The most distinctive residue of this site, on a DUF4154 domain-containing protein from Holophagaceae, was the leucine that ends the chain, offering both a hydrophobic side chain and a backbone open to hydrogen bonding. The binder was a nanobody. All structures and binding effects were computed rather than measured, and may be mistaken.

Target sequence: MRFTRFALPCLLSVLPLAGGELPVEAQAKFIKILAISAGSPGRLACNDPAVMAQLAKMGFTHDPAAKVAWAANEGEVRSLKAPGRLIICGKLELLMAGGSAAIVDESGKPSIYLSMLNLSNTGVTLSDAVLKIAKRL

Starting nanobody: EVQLVESGGGLVQAGESLRLSCAASGSDSKFDLMGWYRQPPGKQREGVAAIMKDGRTIYAESVKGRFAISKANAKNTVYLQMNSLRPEDTAVYYCKVRANDRGYWGQGTQVTVSS

Predicted starting complex, target first:
């Protein structure tokens, strides 16, 4: 009697990544750039274990009271909102929900978008280097 | 300087539609962004929809599928079609445009949705 054990099927995802999300390693690099620019080197509020693990490799520590936060979805944008807090996101539509900055993939290139309304509401000043390369909404 | 004139606000019942218009005057400028923001009673101003220079649109999740943003470049005008209105859509709606490094805001138009 011949039984062939079949290997686990490799499911091909036929759906593209939700347009404009970067891989987590690249996200962490740009989160670091924004956090340093915002005057919060080495600290942010981040409840996403995968993002925080990458940031930890770059010397960042989770701090629930930090002046910079990462929000993965609209619920987190709302719950992480605090006076003077810059909220970094991975999707453009989260800027409409109150996010301060979005780091997105545009045709294979990372782009930083700033909500000028939400950024001004934080009172946070970003470095000239970030302001020069960022796109504004 | 850019001046913005909003129109089309008003009082409607839940389930009805409104169309907001915002005409930008002050020239030949190509706008990097045209959009709509709203301020609900007792809350901070929030984004509703935006249309970028290249035609890409973004929407707040709460309005996605109900609201549609469009523009008429020849008229420097942005529109917001608001369908299936709900009482929580009640707000002052502000037009915003972005030219060069400057953002410009309209004076706002009231939208009130009664249940």
């Amino acid at each position: 009697m011949r039984f062939t054990r079949f290997a686990l099927p490799c499911l091909l995802s036929v759906l593209p990544l939700a347009g404009g999300e970067l891989p987590v390693e690249a996200q962490a690099k740009f989160i670091k750039i924004l956090a340093i620019s915002a005057g919060s080197p080495g600290r942010l509020a981040c409840n996403d274990p995968a993002v925080m693990a990458q940031l930890a490799k770059m010397g960042f520590t989770h701090d629930p009271a930090a002046k910079v936060a990462w929000a993965a979805n609209e619920g987190e944008v709302r719950s992480l909102k605090a006076p003077g807090r810059l909220i970094i996101c991975g999707k453009l539509e989260l800027l409409m929900a109150g996010g301060s900055a979005a780091i997105v993939d545009e045709s294979g290139k990372p782009s930083i978008y700033l909500s000028m309304l939400n950024l001004s509401n934080t009172g946070v000043t970003l470095s000239d280097a970030v302001l020069k390369i960022a796109k504004r909404l | 300087e850019v001046q913005l004139v909003e129109s089309g606000g008003g009082l409607v019942q839940a389930g009805e539609s409104l169309r907001l218009s915002c005409a930008a005057s002050g020239s030949d400028s190509k706008f990097d962004l045209m959009g709509w923001y709203r301020q609900p009673p007792g809350k901070q101003r929030e984004g509703v929809a935006a249309i970028m220079k290249d035609g890409r649109t973004i929407y707040a999740e709460s309005v996605k599928g109900r609201f549609a943003i469009s523009k008429a470049n020849a008229k420097n005008t942005v529109y917001l079609q608001m369908n299936s209105l709900r009482p929580e859509d009640t707000a002052v709606y502000y037009c915003k445009v972005r030219a060069n490094d400057r953002g410009y805001w309209g004076q706002g138009t009231q939208v009130t949705v009664s249940s």

Numbering runs sequentially along each chain, not by an antibody scheme. At the start, binder Leu33 lay against that terminal leucine, Leu137, while binder Lys96 hydrogen-bonded to its backbone and binder Arg98 rested on target Arg136. In CDR2, Arg56 formed a salt bridge with target Glu106 and a hydrogen bond with target Tyr113, and Ile58 covered target Leu92 and Met96. From the framework, Tyr37 and Arg45 met target Leu117, Gly47 made a backbone hydrogen bond with target Met96, and Glu61 sat near the like-charged target Glu74. Each mutant was built on the baseline, the best design up to that point.

## Mutant 1

Upon mutation to M52V/R56N/K96L/R98Y, the complex was predicted to form far less readily. No reliable pose emerged. The mutations removed three positive side chains that had engaged target Glu106, Tyr113, Arg136 and Leu137, a plausible cost, though none could be blamed individually.

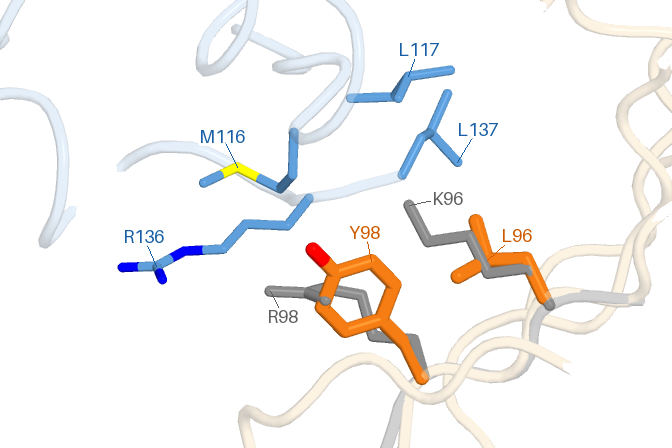
R98Y and K96L laid onto the earlier pose, with old side chains gray, new ones orange, and target Met116, Leu117, Arg136 and Leu137 blue. Throughout, dashed lines are the polar contacts of just the one model drawn; the text follows the consensus of the predictions, so the two can differ.

## Mutant 2

With D101S present, the binder's modelled hold stayed about the same, and the starting design remained the baseline. Aspartate and serine at this CDR3 position both only grazed target Arg136, so the negative charge apparently contributed little.

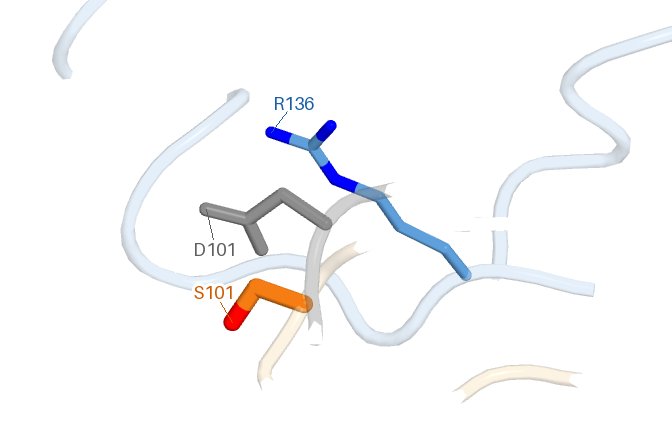
D101S beside target Arg136.

## Mutant 3

Versus the baseline, I58V/G103E was predicted to be the stronger binder, and both mutations were carried forward. The smaller Val58 kept the contacts with target Leu92 and Met96 and added Glu93 on the same helix. In CDR3, Gly103 had made no steady contact, whereas Glu103 lightly touched target Met116 and Arg136. A closer fit to the helix or an acid near the arginine could each have helped.

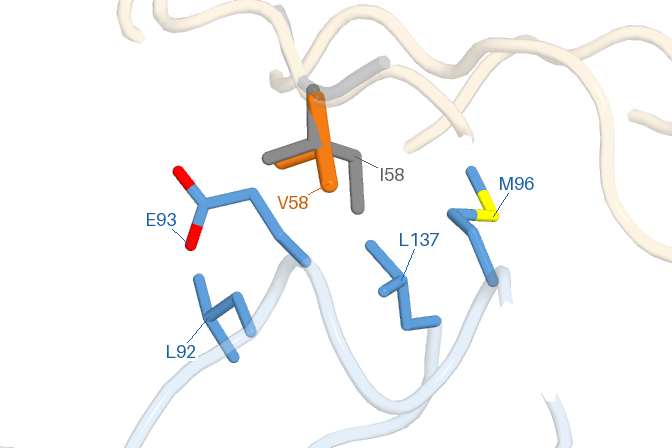
I58V among target Leu92, Glu93, Met96 and Leu137.

## Mutant 4

With A50L, predicted binding held steady, and the mutation was not kept. Ala50 in CDR2 had only brushed target Met96 and Leu137, and leucine packed against both. Binder Gln44 gained a hydrogen bond to target Lys81, binder Lys64 gained a salt bridge with target Glu93, and the like-charge pairing at binder Glu61 disappeared. These apparent gains brought no net advantage.

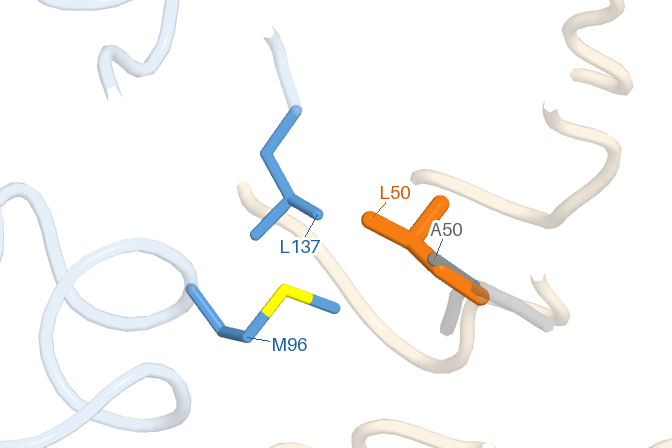
A50L with target Met96 and Leu137.

## Mutant 5

Upon mutation to R98K/E103P, the modelled complex formed much less readily. Lys98 scarcely reached target Arg136, Pro103 made no steady contact, and binder Lys96 lost its hydrogen bond to target Leu137. A new salt bridge from binder Lys64 to target Glu93 did not compensate. Proline restricts the backbone and may have distorted CDR3.

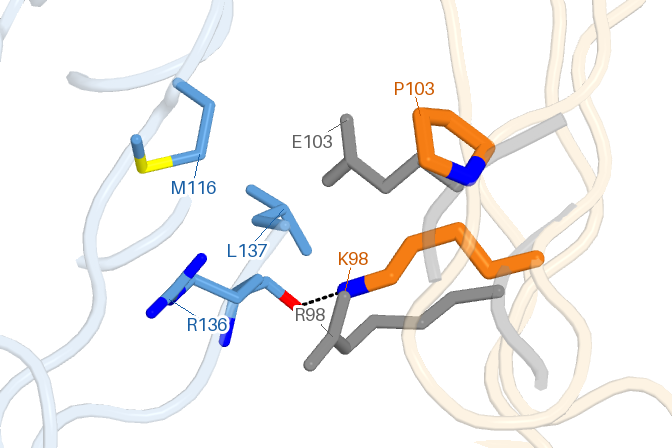
R98K and E103P near target Met116, Arg136 and Leu137.

## Mutant 6

Once Y59D/R98K was present, the binder's computed hold loosened. Lys98 still lay against target Arg136, and Asp59 in CDR2 skimmed target Glu93 and Met96 as tyrosine had. The contacts did not explain the loss, although an acid near Glu93 may have been unfavorable.

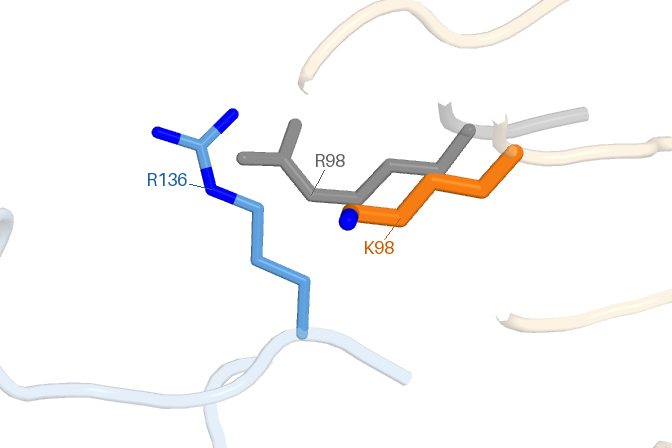
R98K beside target Arg136.

## Mutant 7

Versus the baseline, R56N was predicted to be the weaker binder. Asparagine gave up the salt bridge to target Glu106 and the hydrogen bond to target Tyr113, settling against target Ala18 instead. Bonds gained from binder Gly47 to target Met96 and from binder Lys64 to target Glu93 did not make up the difference. This single mutation suggested that arginine's reach and charge mattered here.

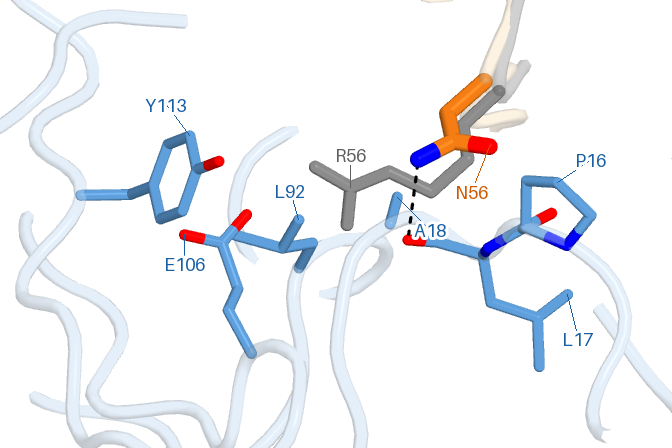
R56N with target Ala18, Leu92, Glu106 and Tyr113.

## Mutant 8

With L33F/Y59H/R98F/D101I, predicted binding weakened sharply, and the binder could not be placed with confidence. Aromatic rings replaced the side chains that had met target Leu137 and Arg136. They may have crowded the target's terminus, but four simultaneous mutations left the cause open.

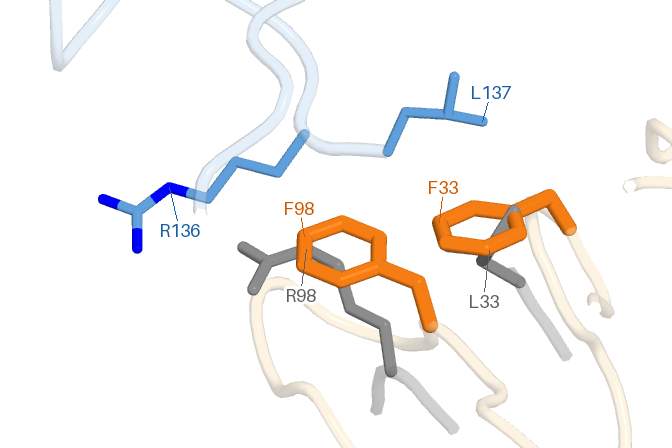
L33F and R98F near target Arg136 and Leu137.

## Mutant 9

Upon mutation to Y59R/K96I, the complex was expected to form less readily. Arg59 remained marginal to target Glu93 and Met96, while Ile96 lost lysine's hydrogen bond to target Leu137 and found no steady partner. That loss seemed the likelier cause, despite new contacts from binder Gly47, Glu61 and Trp105 to target Met96, Glu74 and Leu117, respectively.

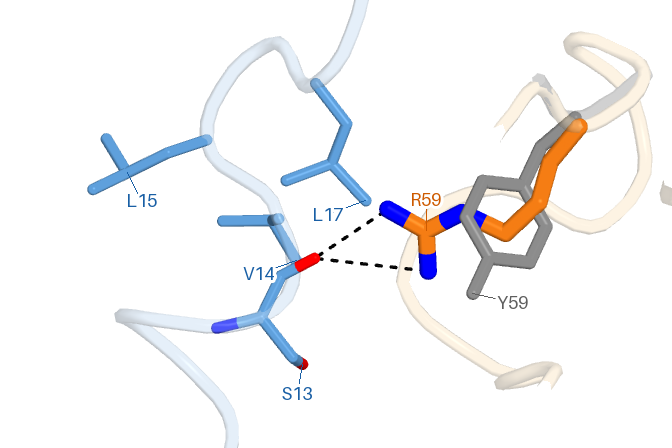
Y59R, with the old binder laid onto the new pose, and target Ser13, Val14, Leu15 and Leu17.

## Mutant 10

With V58W/R98E in place, the predicted hold loosened greatly, leaving no dependable pose. Val58 had fitted against target Leu92, Glu93 and Met96, where tryptophan was plausibly too bulky. Its effect could not be separated from the charge reversal beside target Arg136.

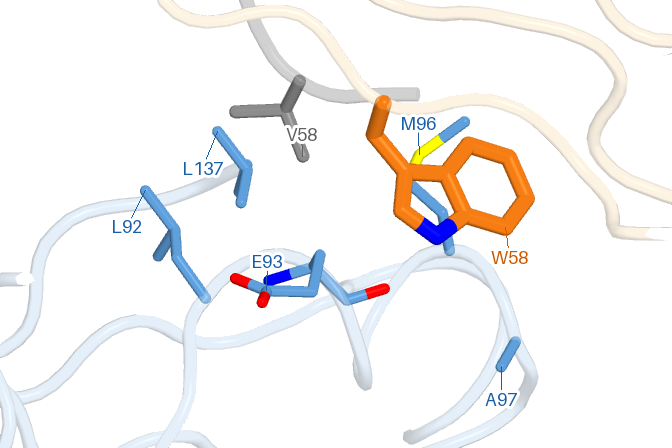
V58W among target Leu92, Glu93, Met96, Ala97 and Leu137.

## Mutant 11

Versus the baseline, V58I/Y59N was computed to be the weaker binder. The restored Ile58 met target Leu92, Glu93 and Leu137 but not Met96, and Asn59 also lost tyrosine's light touch on that methionine. Poorer coverage of target Met96 may have accounted for the decline.

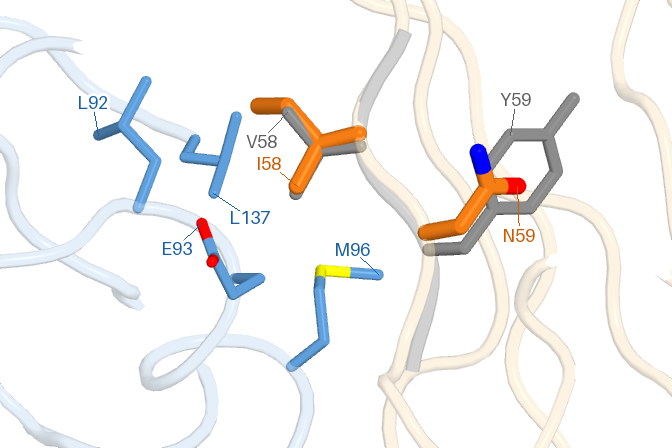
V58I and Y59N with target Leu92, Glu93, Met96 and Leu137.

## Mutant 12

With A50G, modelled binding weakened severely, and no trustworthy pose remained. Alanine's slight contacts with target Met96 and Leu137 hardly explained so large an effect. Since leucine had been tolerated, the position probably needed some side chain, either to fill space or to steady the backbone.

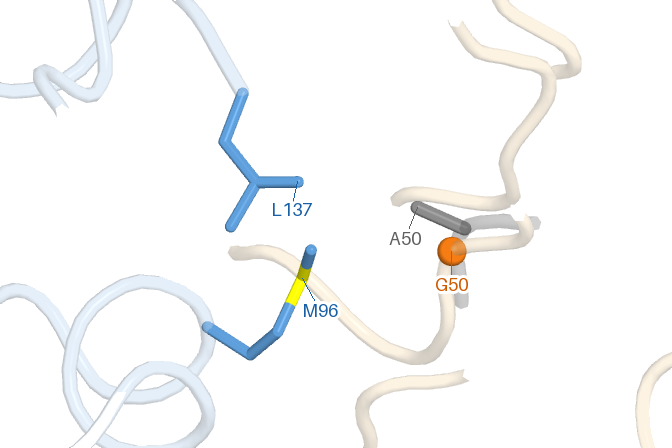
A50G with target Met96 and Leu137.

## Mutant 13

Upon mutation to L33Y/M52Y/V58T/R98D, the complex was predicted to form far less readily, and its geometry was uncertain. Tyrosines added bulk near target Leu137, threonine put a hydroxyl where valine had faced target Leu92 and Met96, and aspartate replaced the arginine beside target Arg136. Any of these could have contributed.

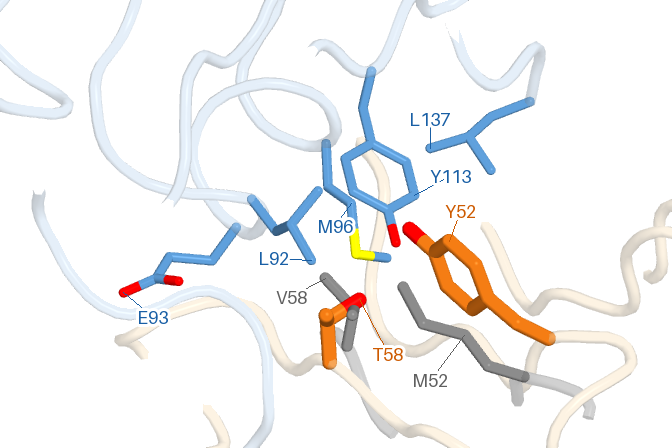
V58T and M52Y among target Leu92, Glu93, Met96, Tyr113 and Leu137.

## Mutant 14

Once L33I/R56G/Y59R/K96L was present, the computed hold loosened drastically, with no credible pose. The side chains that had bonded to target Glu106, Tyr113 and the Leu137 backbone were gone. The result agreed with earlier losses at binder positions 56 and 96, without isolating either.

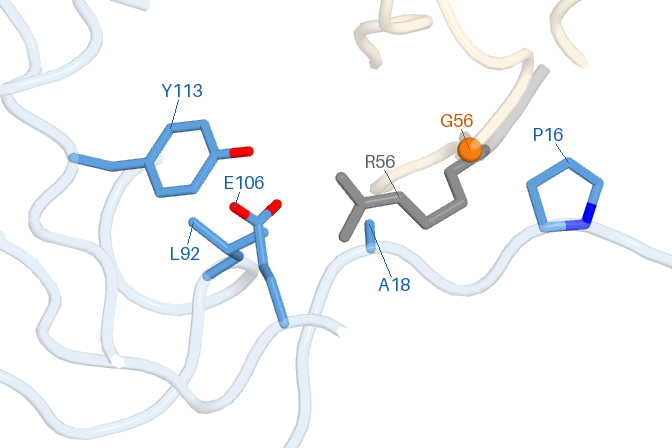
R56G with target Pro16, Ala18, Leu92, Glu106 and Tyr113.

## Mutant 15

Versus the baseline, L33V was predicted to be the stronger binder, and it joined I58V/G103E in the new baseline. Val33 in CDR1 still lay against target Leu137, and binder Met52 now packed there too. Binder Gln44 and Gly47 gained hydrogen bonds to target Lys81 and Met96, respectively. The shorter side chain may have let neighboring residues settle closer.

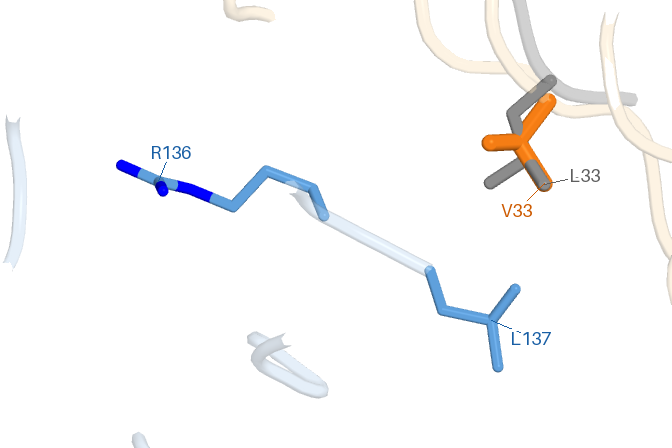
L33V beside target Arg136 and Leu137.

## Mutant 16

With M52F/D54M, predicted binding weakened greatly. In CDR2, Phe52 kept the contact with target Leu137 and added Tyr113, while Met54 lost only aspartate's glancing touch on target Leu15. The contacts did not account for the drop; a rigid ring or an exposed methionine might have been costly.

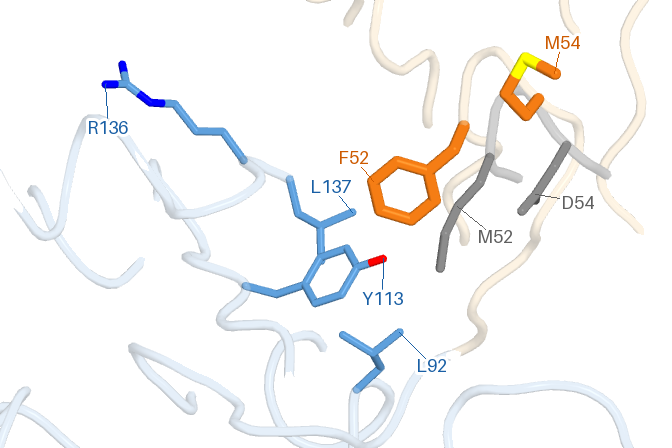
M52F and D54M with target Leu92, Tyr113, Arg136 and Leu137.

## Mutant 17

Upon mutation to V33M/M52L/D54S/R98T, the modelled complex formed more readily, and all four mutations were kept. Met33 stayed on target Leu137, Leu52 shifted from that residue to target Tyr113, and Ser54 made no steady contact. Thr98 only grazed target Arg136, giving up packing but ending a close approach of two positive charges.

Elsewhere, binder Tyr37 traded its contact with target Leu117 for a hydrogen bond to the Leu137 backbone, binder Asp101 gained a backbone hydrogen bond with target Arg136, and binder Arg56 reached target Leu92. The hydrogen bonds from binder Gln44 and Gly47 were lost. Less repulsion and a better-held terminus were plausible reasons, but no single mutation could be credited.

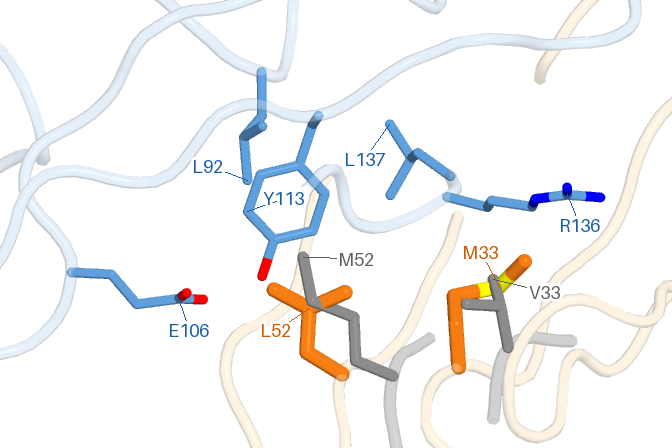
M52L and V33M among target Leu92, Glu106, Tyr113, Arg136 and Leu137.

## What the predictions favored

Mutant 17 was the best design overall, with a confidently modelled interface and far better predicted binding than the start. It carried L33M/M52L/D54S/I58V/R98T/G103E.

Final nanobody: EVQLVESGGGLVQAGESLRLSCAASGSDSKFDMMGWYRQPPGKQREGVAAILKSGRTVYAESVKGRFAISKANAKNTVYLQMNSLRPEDTAVYYCKVTANDREYWGQGTQVTVSS

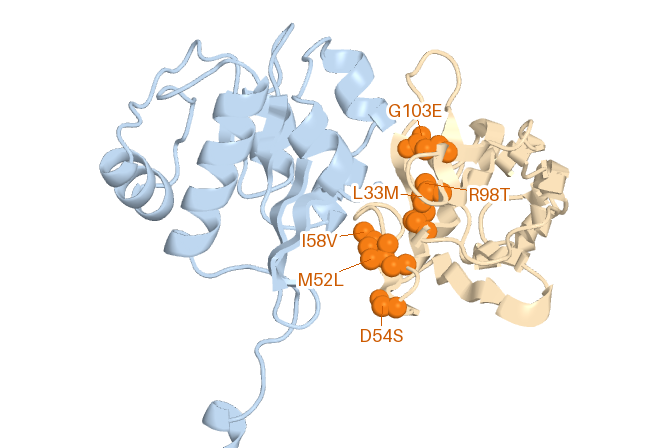
The final complex, with the target pale blue, the binder pale orange and side chains that differ from the start as orange spheres.

The predictions favored a binder that enclosed target Leu137, with Met33 and Ala50 packing against it and Tyr37 and Lys96 hydrogen-bonding to its backbone. Binder position 33 suited a nonaromatic hydrophobic residue: valine beat leucine, and methionine served in the final combination. Position 50 accepted alanine or leucine. Around target Arg136, the final binder offered Asp101, Glu103 and a neutral Thr98, although every other mutant that altered position 98 fared worse, always alongside further mutations.

On the target helix bearing Leu92, Glu93 and Met96, the favored partner was a compact Val58, with binder Leu52 covering target Tyr113 nearby. Binder position 56 favored a long, positive arginine, whose salt bridge ran to target Glu106 at first and to Glu93 in the end.

The clearest mutations to avoid were A50G and R56N, each tested alone. Combined mutants also argued, less directly, against aromatic residues at binder positions 33, 52 and 58, proline at 103, and replacement of Tyr59 or Lys96. Extra contacts from the framework did not reliably improve predicted binding, and they did not rescue mutants that had lost the bonds made by Arg56 or Lys96.